The target is acylphosphatase from Eubacteriales.

Target sequence: MKRYYIIVEGRVQGVGFRYFVQSIAAGYGLTGWVRNLENGMVDMEVQGEDALIHKFMTAVRKGNHFIRVEDYSMKPIALGVDSKFKIKY

Starting nanobody, numbered sequentially along the chain: EVQLVESGGGLVKPGGSLRLSCAASGFTIGGFKMAWFRQAPGKEREFVSAINTMGKTSYADSVKGRFTISRDNAKNSLYLQMNSLRAEDTAVYYCARAEVPGRPYDPASYDYWGQGTLVTVSS

A model of the two together, with the target as the first chain:
Amino acid sequence: MKRYYIIVEGRVQGVGFRYFVQSIAAGYGLTGWVRNLENGMVDMEVQGEDALIHKFMTAVRKGNHFIRVEDYSMKPIALGVDSKFKIKY
Amino acid sequence: EVQLVESGGGLVKPGGSLRLSCAASGFTIGGFKMAWFRQAPGKEREFVSAINTMGKTSYADSVKGRFTISRDNAKNSLYLQMNSLRAEDTAVYYCARAEVPGRPYDPASYDYWGQGTLVTVSS
């Protein structure tokens, strides 16, 4: 069980990225949240089995026709309490 | 505790090659943009090369075609292969980890730095 704080740069706002992230996280049974930042980036906290978090991140960075991940950071943080993966506003 | 330890510096003749290593601990290297900077005596620290989390590399114009940045996630290490070395490459070389994504040239975007390894290119 691990938790990461992740910041993502690229074409990630206004292109359905937060819903894309939430859908993938739910599919792997991961908990946490994702949020748009005022600077155009997106940040998130993701918790679950470490191997599944890395599979999640592989899928997220691939993006789709509208989503382009250009760079990110992924820092381990203390475990938290979440029941699901939410979009934060 | 985050640590970056550079090694592989030394004395080399012009035209020679060196490979610098940076062993990282306290974090997973593949989750961050990583960079090499250098500082010659009496000069400001200057950007050399960076590799971002997606594998995109960036190089200062003065080193393009001669230096190659790479990383090995299994060994949690960053490398700089330096070929065709010149006297002007003489400097202390620093490994750095970015605090946030983007802006590979800006030293302010890097939150952890190694202590450096000296490269001397001299006849």

All structures and binding effects here are computed predictions, not measurements.

## Positions 53 and 102

The predicted effect of T to N at position 53 and G to K at position 102 on binding is neutral. In the binder's CDR2, N53 keeps threonine's contacts except the side-chain hydrogen bond to target D71. In CDR3, K102 trades a backbone hydrogen bond to D71 for packing against target M41. Binder E99 gains contacts with target S73 and K75, while binder F32 leaves target M74. Gains and losses may cancel, and the start remains the working design.

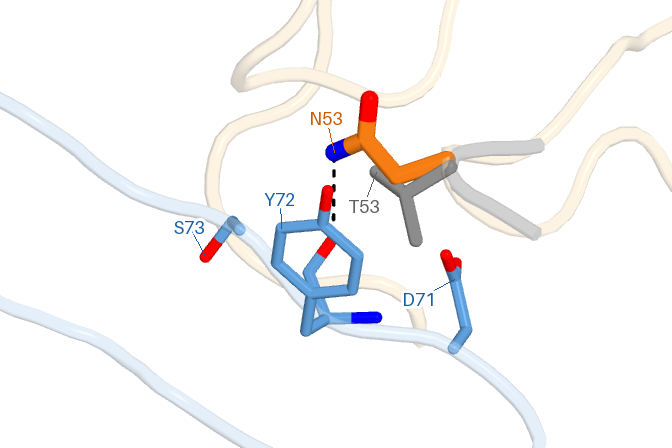
T to N at position 53 beside target D71, Y72 and S73, with the old side chain gray, the new one orange and target residues blue. Throughout, dashed lines are the polar contacts of just the one model drawn; some don't hold up in repeat predictions, and the text doesn't count them.

## Positions 52 and 54

With N to R at position 52 and M to H at position 54, the binder is predicted to hold the target far less firmly. In CDR2, N52 hydrogen-bonds to the backbone of target E70, and M54 rests against target R61, E70 and Y72. The mutant cannot be placed reliably, and neither change can be blamed alone.

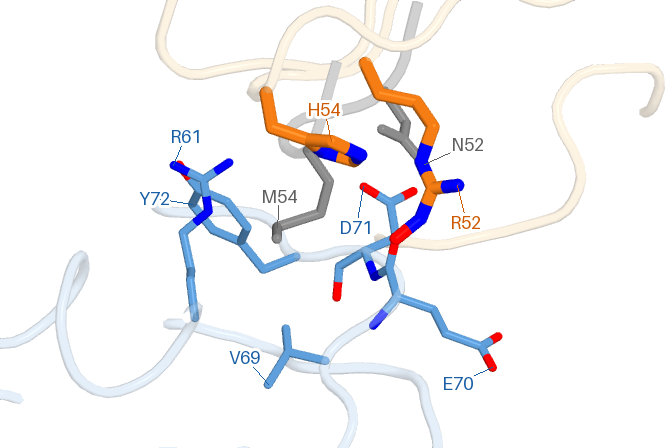
N to R at position 52 and M to H at position 54, near target R61, E70 and Y72.

## Position 99

The mutant with E to A at position 99 is predicted to bind more strongly. Both versions of this CDR3 residue only graze target S73, so contacts do not explain the gain. Removing a negative charge may suit a site containing acidic E9, E70 and D71. A99 enters the working design.

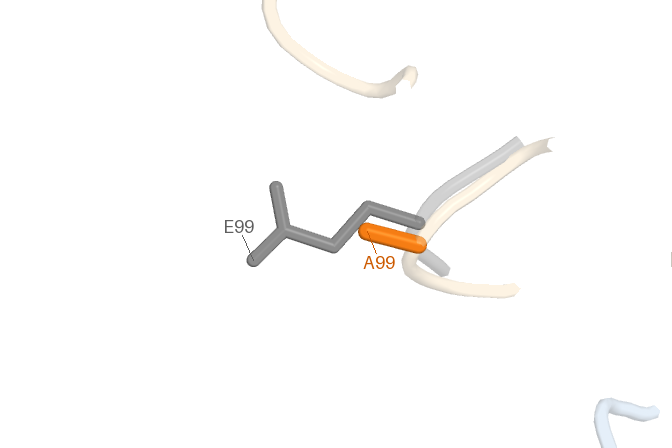
E to A at position 99, with no target residue close enough to draw.

## Position 31

Built from the working design, the mutant with G to K at position 31 is predicted to be much the weaker binder. G31, in CDR1, makes a backbone-to-backbone hydrogen bond with target M74. Lysine yields no dependable model of the complex, leaving the cause unclear.

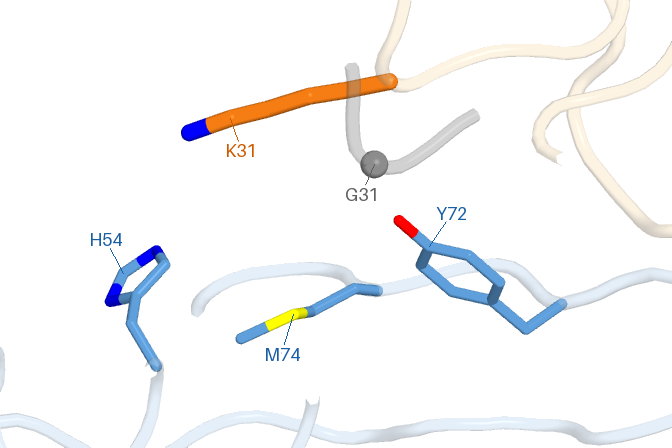
G to K at position 31, near target H54, Y72 and M74.

## Position 54

The computed outcome of M to Y at position 54 is a large loss of binding. No trustworthy bound arrangement emerges. The space that flexible methionine occupies against target R61, E70 and Y72 may not accept a rigid ring.

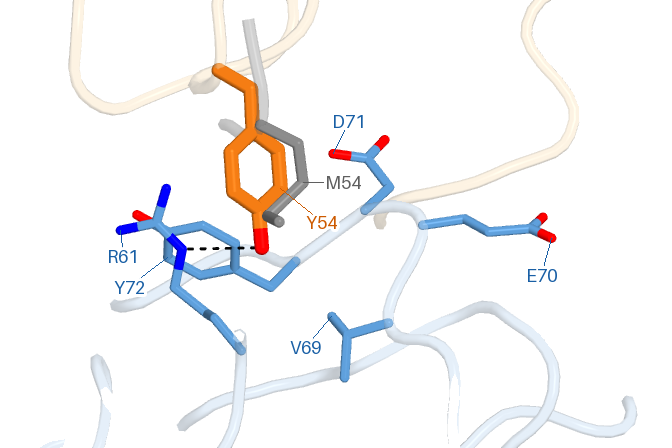
M to Y at position 54, near target R61, E70 and Y72.

## Position 31 again

Predicted binding after G to Y at position 31 is greatly improved. Y31 keeps the backbone bond with target M74, packs against that residue and hydrogen-bonds to H54 on a target helix. A ring with a polar tip appears to use surface that glycine cannot reach. Y31 is carried forward.

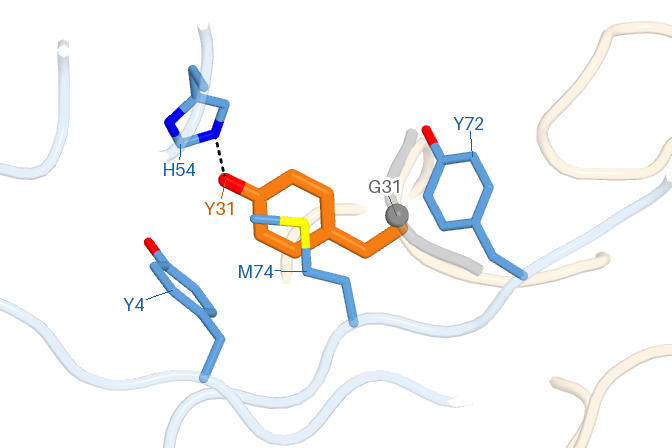
G to Y at position 31, near target Y4, H54 and M74.

## Positions 58 and 106

The modelled effect of S to Y at position 58 and D to S at position 106 on binding is positive. Neither the CDR2 position nor the CDR3 position touches the target consistently, before or after. Contacts leave the gain unexplained, and neither change earns separate credit. Both join the working design.

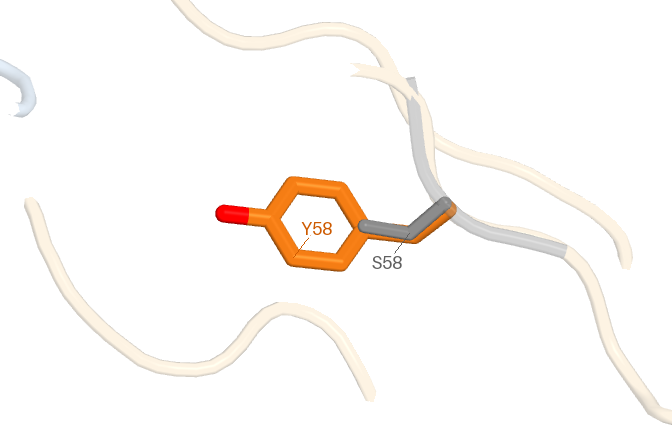
S to Y at position 58, with no target residue close enough to draw.

## Position 52

With N to V at position 52, the binder is expected to hold the target less firmly. Valine still lies against target D71, but its nonpolar side chain cannot hydrogen-bond to the E70 backbone. The working design's salt bridge from binder K33 to D71 also disappears. Both losses probably contribute.

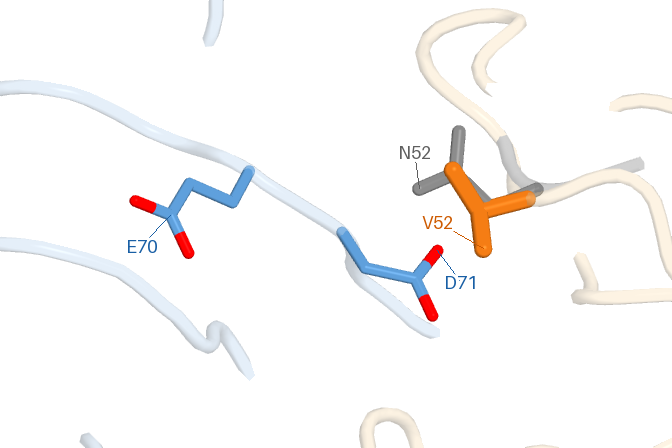
N to V at position 52, near target E70 and D71.

## Position 52 again

The mutant with N to Q at position 52 binds more weakly in the prediction. Glutamine stays against target D71 but loses the bond to the E70 backbone, suggesting that an extra carbon misplaces the amide. A backbone hydrogen bond gained between binder G102 and D71 does not appear to compensate.

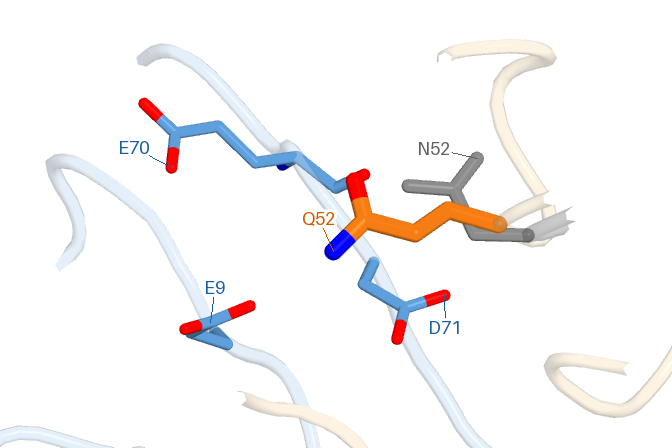
N to Q at position 52, near target E9, E70 and D71.

## Position 101

Changing P to Y at position 101 gives a far weaker predicted binder than the working design. In CDR3, P101 nestles against target strand residues I7, E9, M41, D71 and Y72. The mutant has no reliable placement, perhaps because tyrosine is too large or the loop needs proline's rigidity.

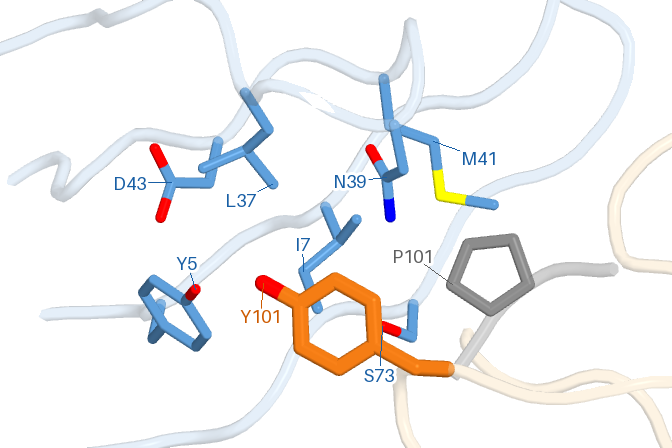
P to Y at position 101, overlaid on the earlier design's pose near target I7, N39 and M41.

## Positions 52 and 53

The predicted outcome of N to R at position 52 with T to A at position 53 is a large loss. R52 keeps the bond to the target's E70 backbone and forms salt bridges with target E9 and D71, while binder K33 loses its own bridge. A53 lacks the hydroxyl that bonds to D71 and the target's Y72 backbone. The new charge pairs apparently cannot replace this network, though the two changes are not separated.

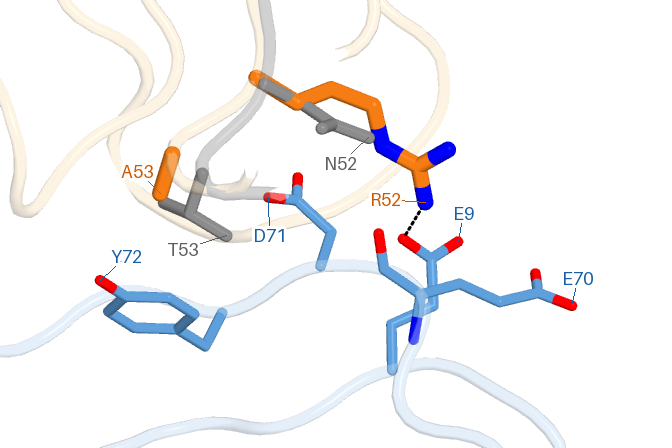
N to R at position 52 and T to A at position 53, near target E9, E70, D71 and Y72.

## Position 53

Computed binding after T to Q at position 53 is sharply reduced. Threonine hydrogen-bonds to both target D71 and the Y72 backbone, whereas glutamine gives no credible complex. Its longer side chain may not fit so close to the target strand.

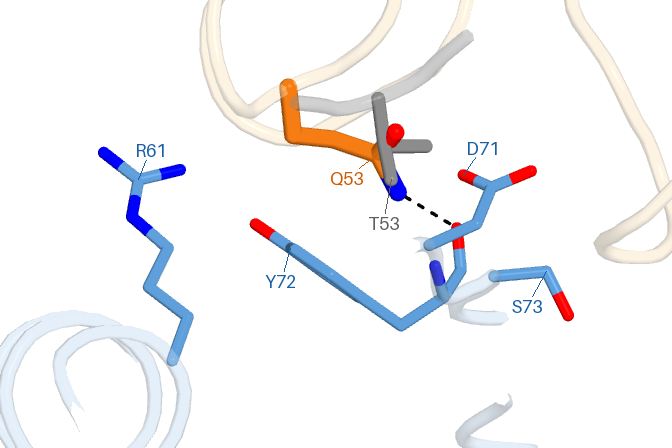
T to Q at position 53, near target R61, D71 and Y72.

## Position 33

The predicted effect of K to N at position 33 on binding is negative. This CDR1 residue's salt bridge with target D71 becomes a neutral hydrogen bond. Binder G102 gains a backbone bond to D71 as T53 loses one, and binder F32 and V100 lose packing against target S73 and I7, respectively. A long, positive side chain seems better suited here.

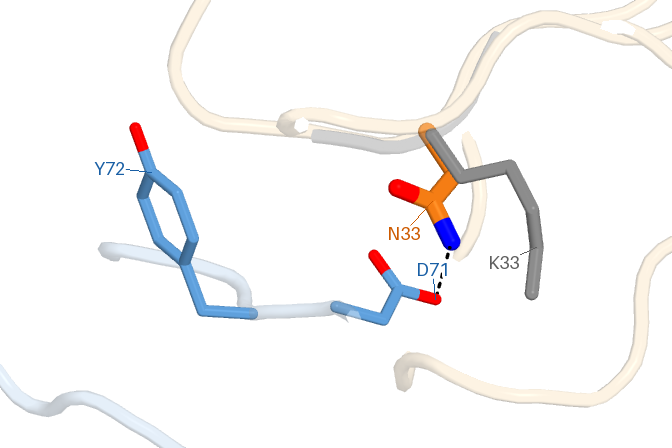
K to N at position 33, near target D71 and Y72.

## Positions 33 and 54

With K to R at position 33 and M to L at position 54, the modelled binder holds the target about as firmly. Arginine preserves the salt bridge to target D71, and leucine keeps methionine's contacts while adding target V69. Conserving charge and aliphatic packing seems sufficient. The working design stays as it is.

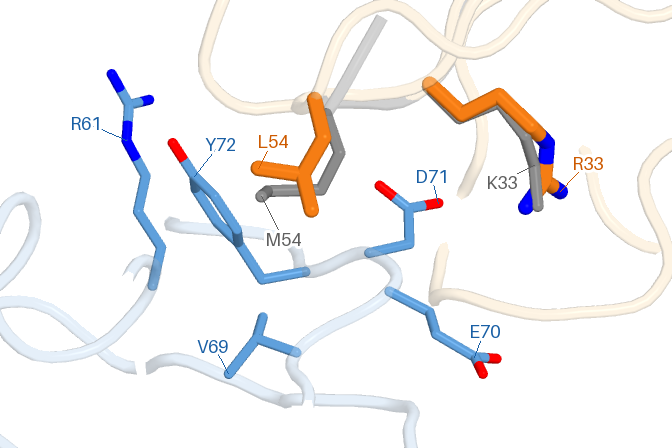
K to R at position 33 and M to L at position 54, near target R61, V69 and D71.

## Positions 100 and 102

The mutant with V to D at position 100 and G to K at position 102 is predicted to bind far more weakly. D100 loses valine's hydrophobic contact with target I7. K102 lies against target E9 and M41 and bonds to the N39 backbone, where glycine only brushes E9 and D71. Since K102 is tolerated in the first mutant, D100 is the likelier cause, although it is not tested alone.

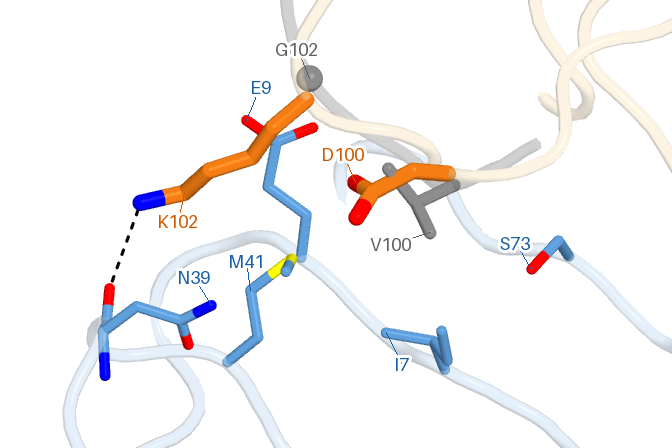
V to D at position 100 and G to K at position 102, near target I7, E9, N39 and M41.

## Histidine at position 31

Made from the working design, the mutant with Y to H at position 31 is predicted to be neither clearly stronger nor weaker. Histidine loses contact with target Y4 but keeps the interactions with target H54 and M74, adding another bond to the M74 backbone. Either polar ring appears to serve, and Y31 stays.

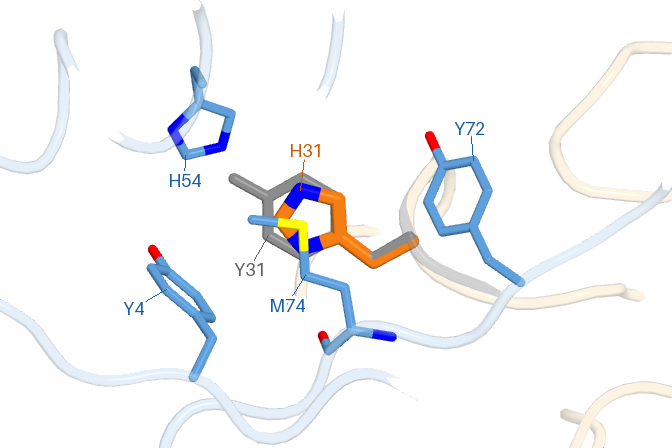
Y to H at position 31, near target Y4, H54 and M74.

## Positions 31 and 52

The modelled outcome of Y to V at position 31 with N to Y at position 52 is a large loss of binding. The complex is too uncertain to read contacts from. Valine's side chain cannot hydrogen-bond to target H54, and tyrosine may crowd target E70 and D71, so either change could be responsible.

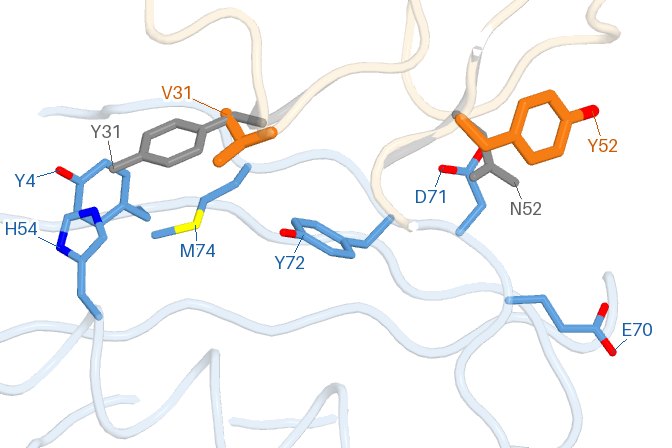
Y to V at position 31 and N to Y at position 52, overlaid on the earlier design's pose near target H54, E70, D71 and M74.

## Position 102

Predicted binding after G to D at position 102 is reduced. Glycine sits just within reach of target E9 and D71, while aspartate makes no lasting contact. Repulsion from those acidic residues is a plausible reason.

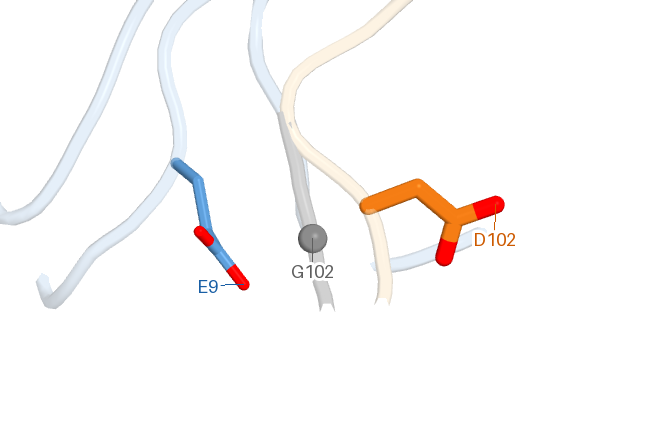
G to D at position 102, near target E9.

## The final design and what the target favors

The best design overall carries G to Y at position 31, S to Y at position 58, E to A at position 99 and D to S at position 106. It is predicted to bind far better than the start, with a confidently modelled interface.

Final sequence: EVQLVESGGGLVKPGGSLRLSCAASGFTIGYFKMAWFRQAPGKEREFVSAINTMGKTYYADSVKGRFTISRDNAKNSLYLQMNSLRAEDTAVYYCARAAVPGRPYSPASYDYWGQGTLVTVSS

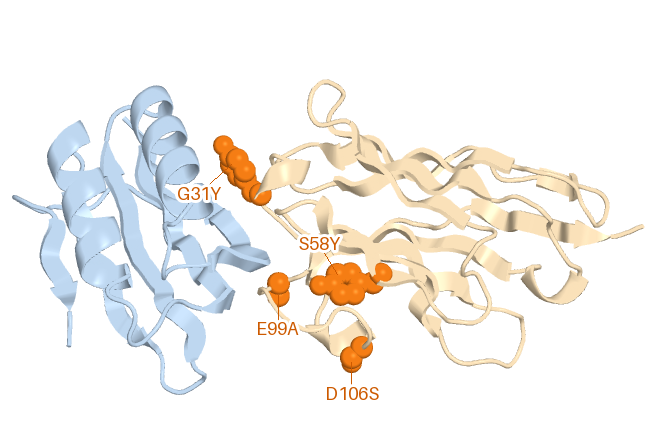
The final complex, with the target pale blue, the binder pale orange and side chains that differ from the start as orange spheres.

The predictions favor a binder that follows the target strand from E70 to K75 and surrounds D71 with polar partners: a positive side chain at binder position 33, asparagine at 52 and a short hydrogen-bonding residue such as threonine at 53. At position 31, they favor a polar ring that reaches target H54 and M74. Packing comes from binder F32, V100, compact P101 and methionine or leucine at 54.

They disfavor lysine at 31, valine or glutamine at 52, glutamine at 53, tyrosine at 54 or 101, and losing the charge at 33. Acidic side chains in CDR3 also look best avoided, most clearly at 99 and 102.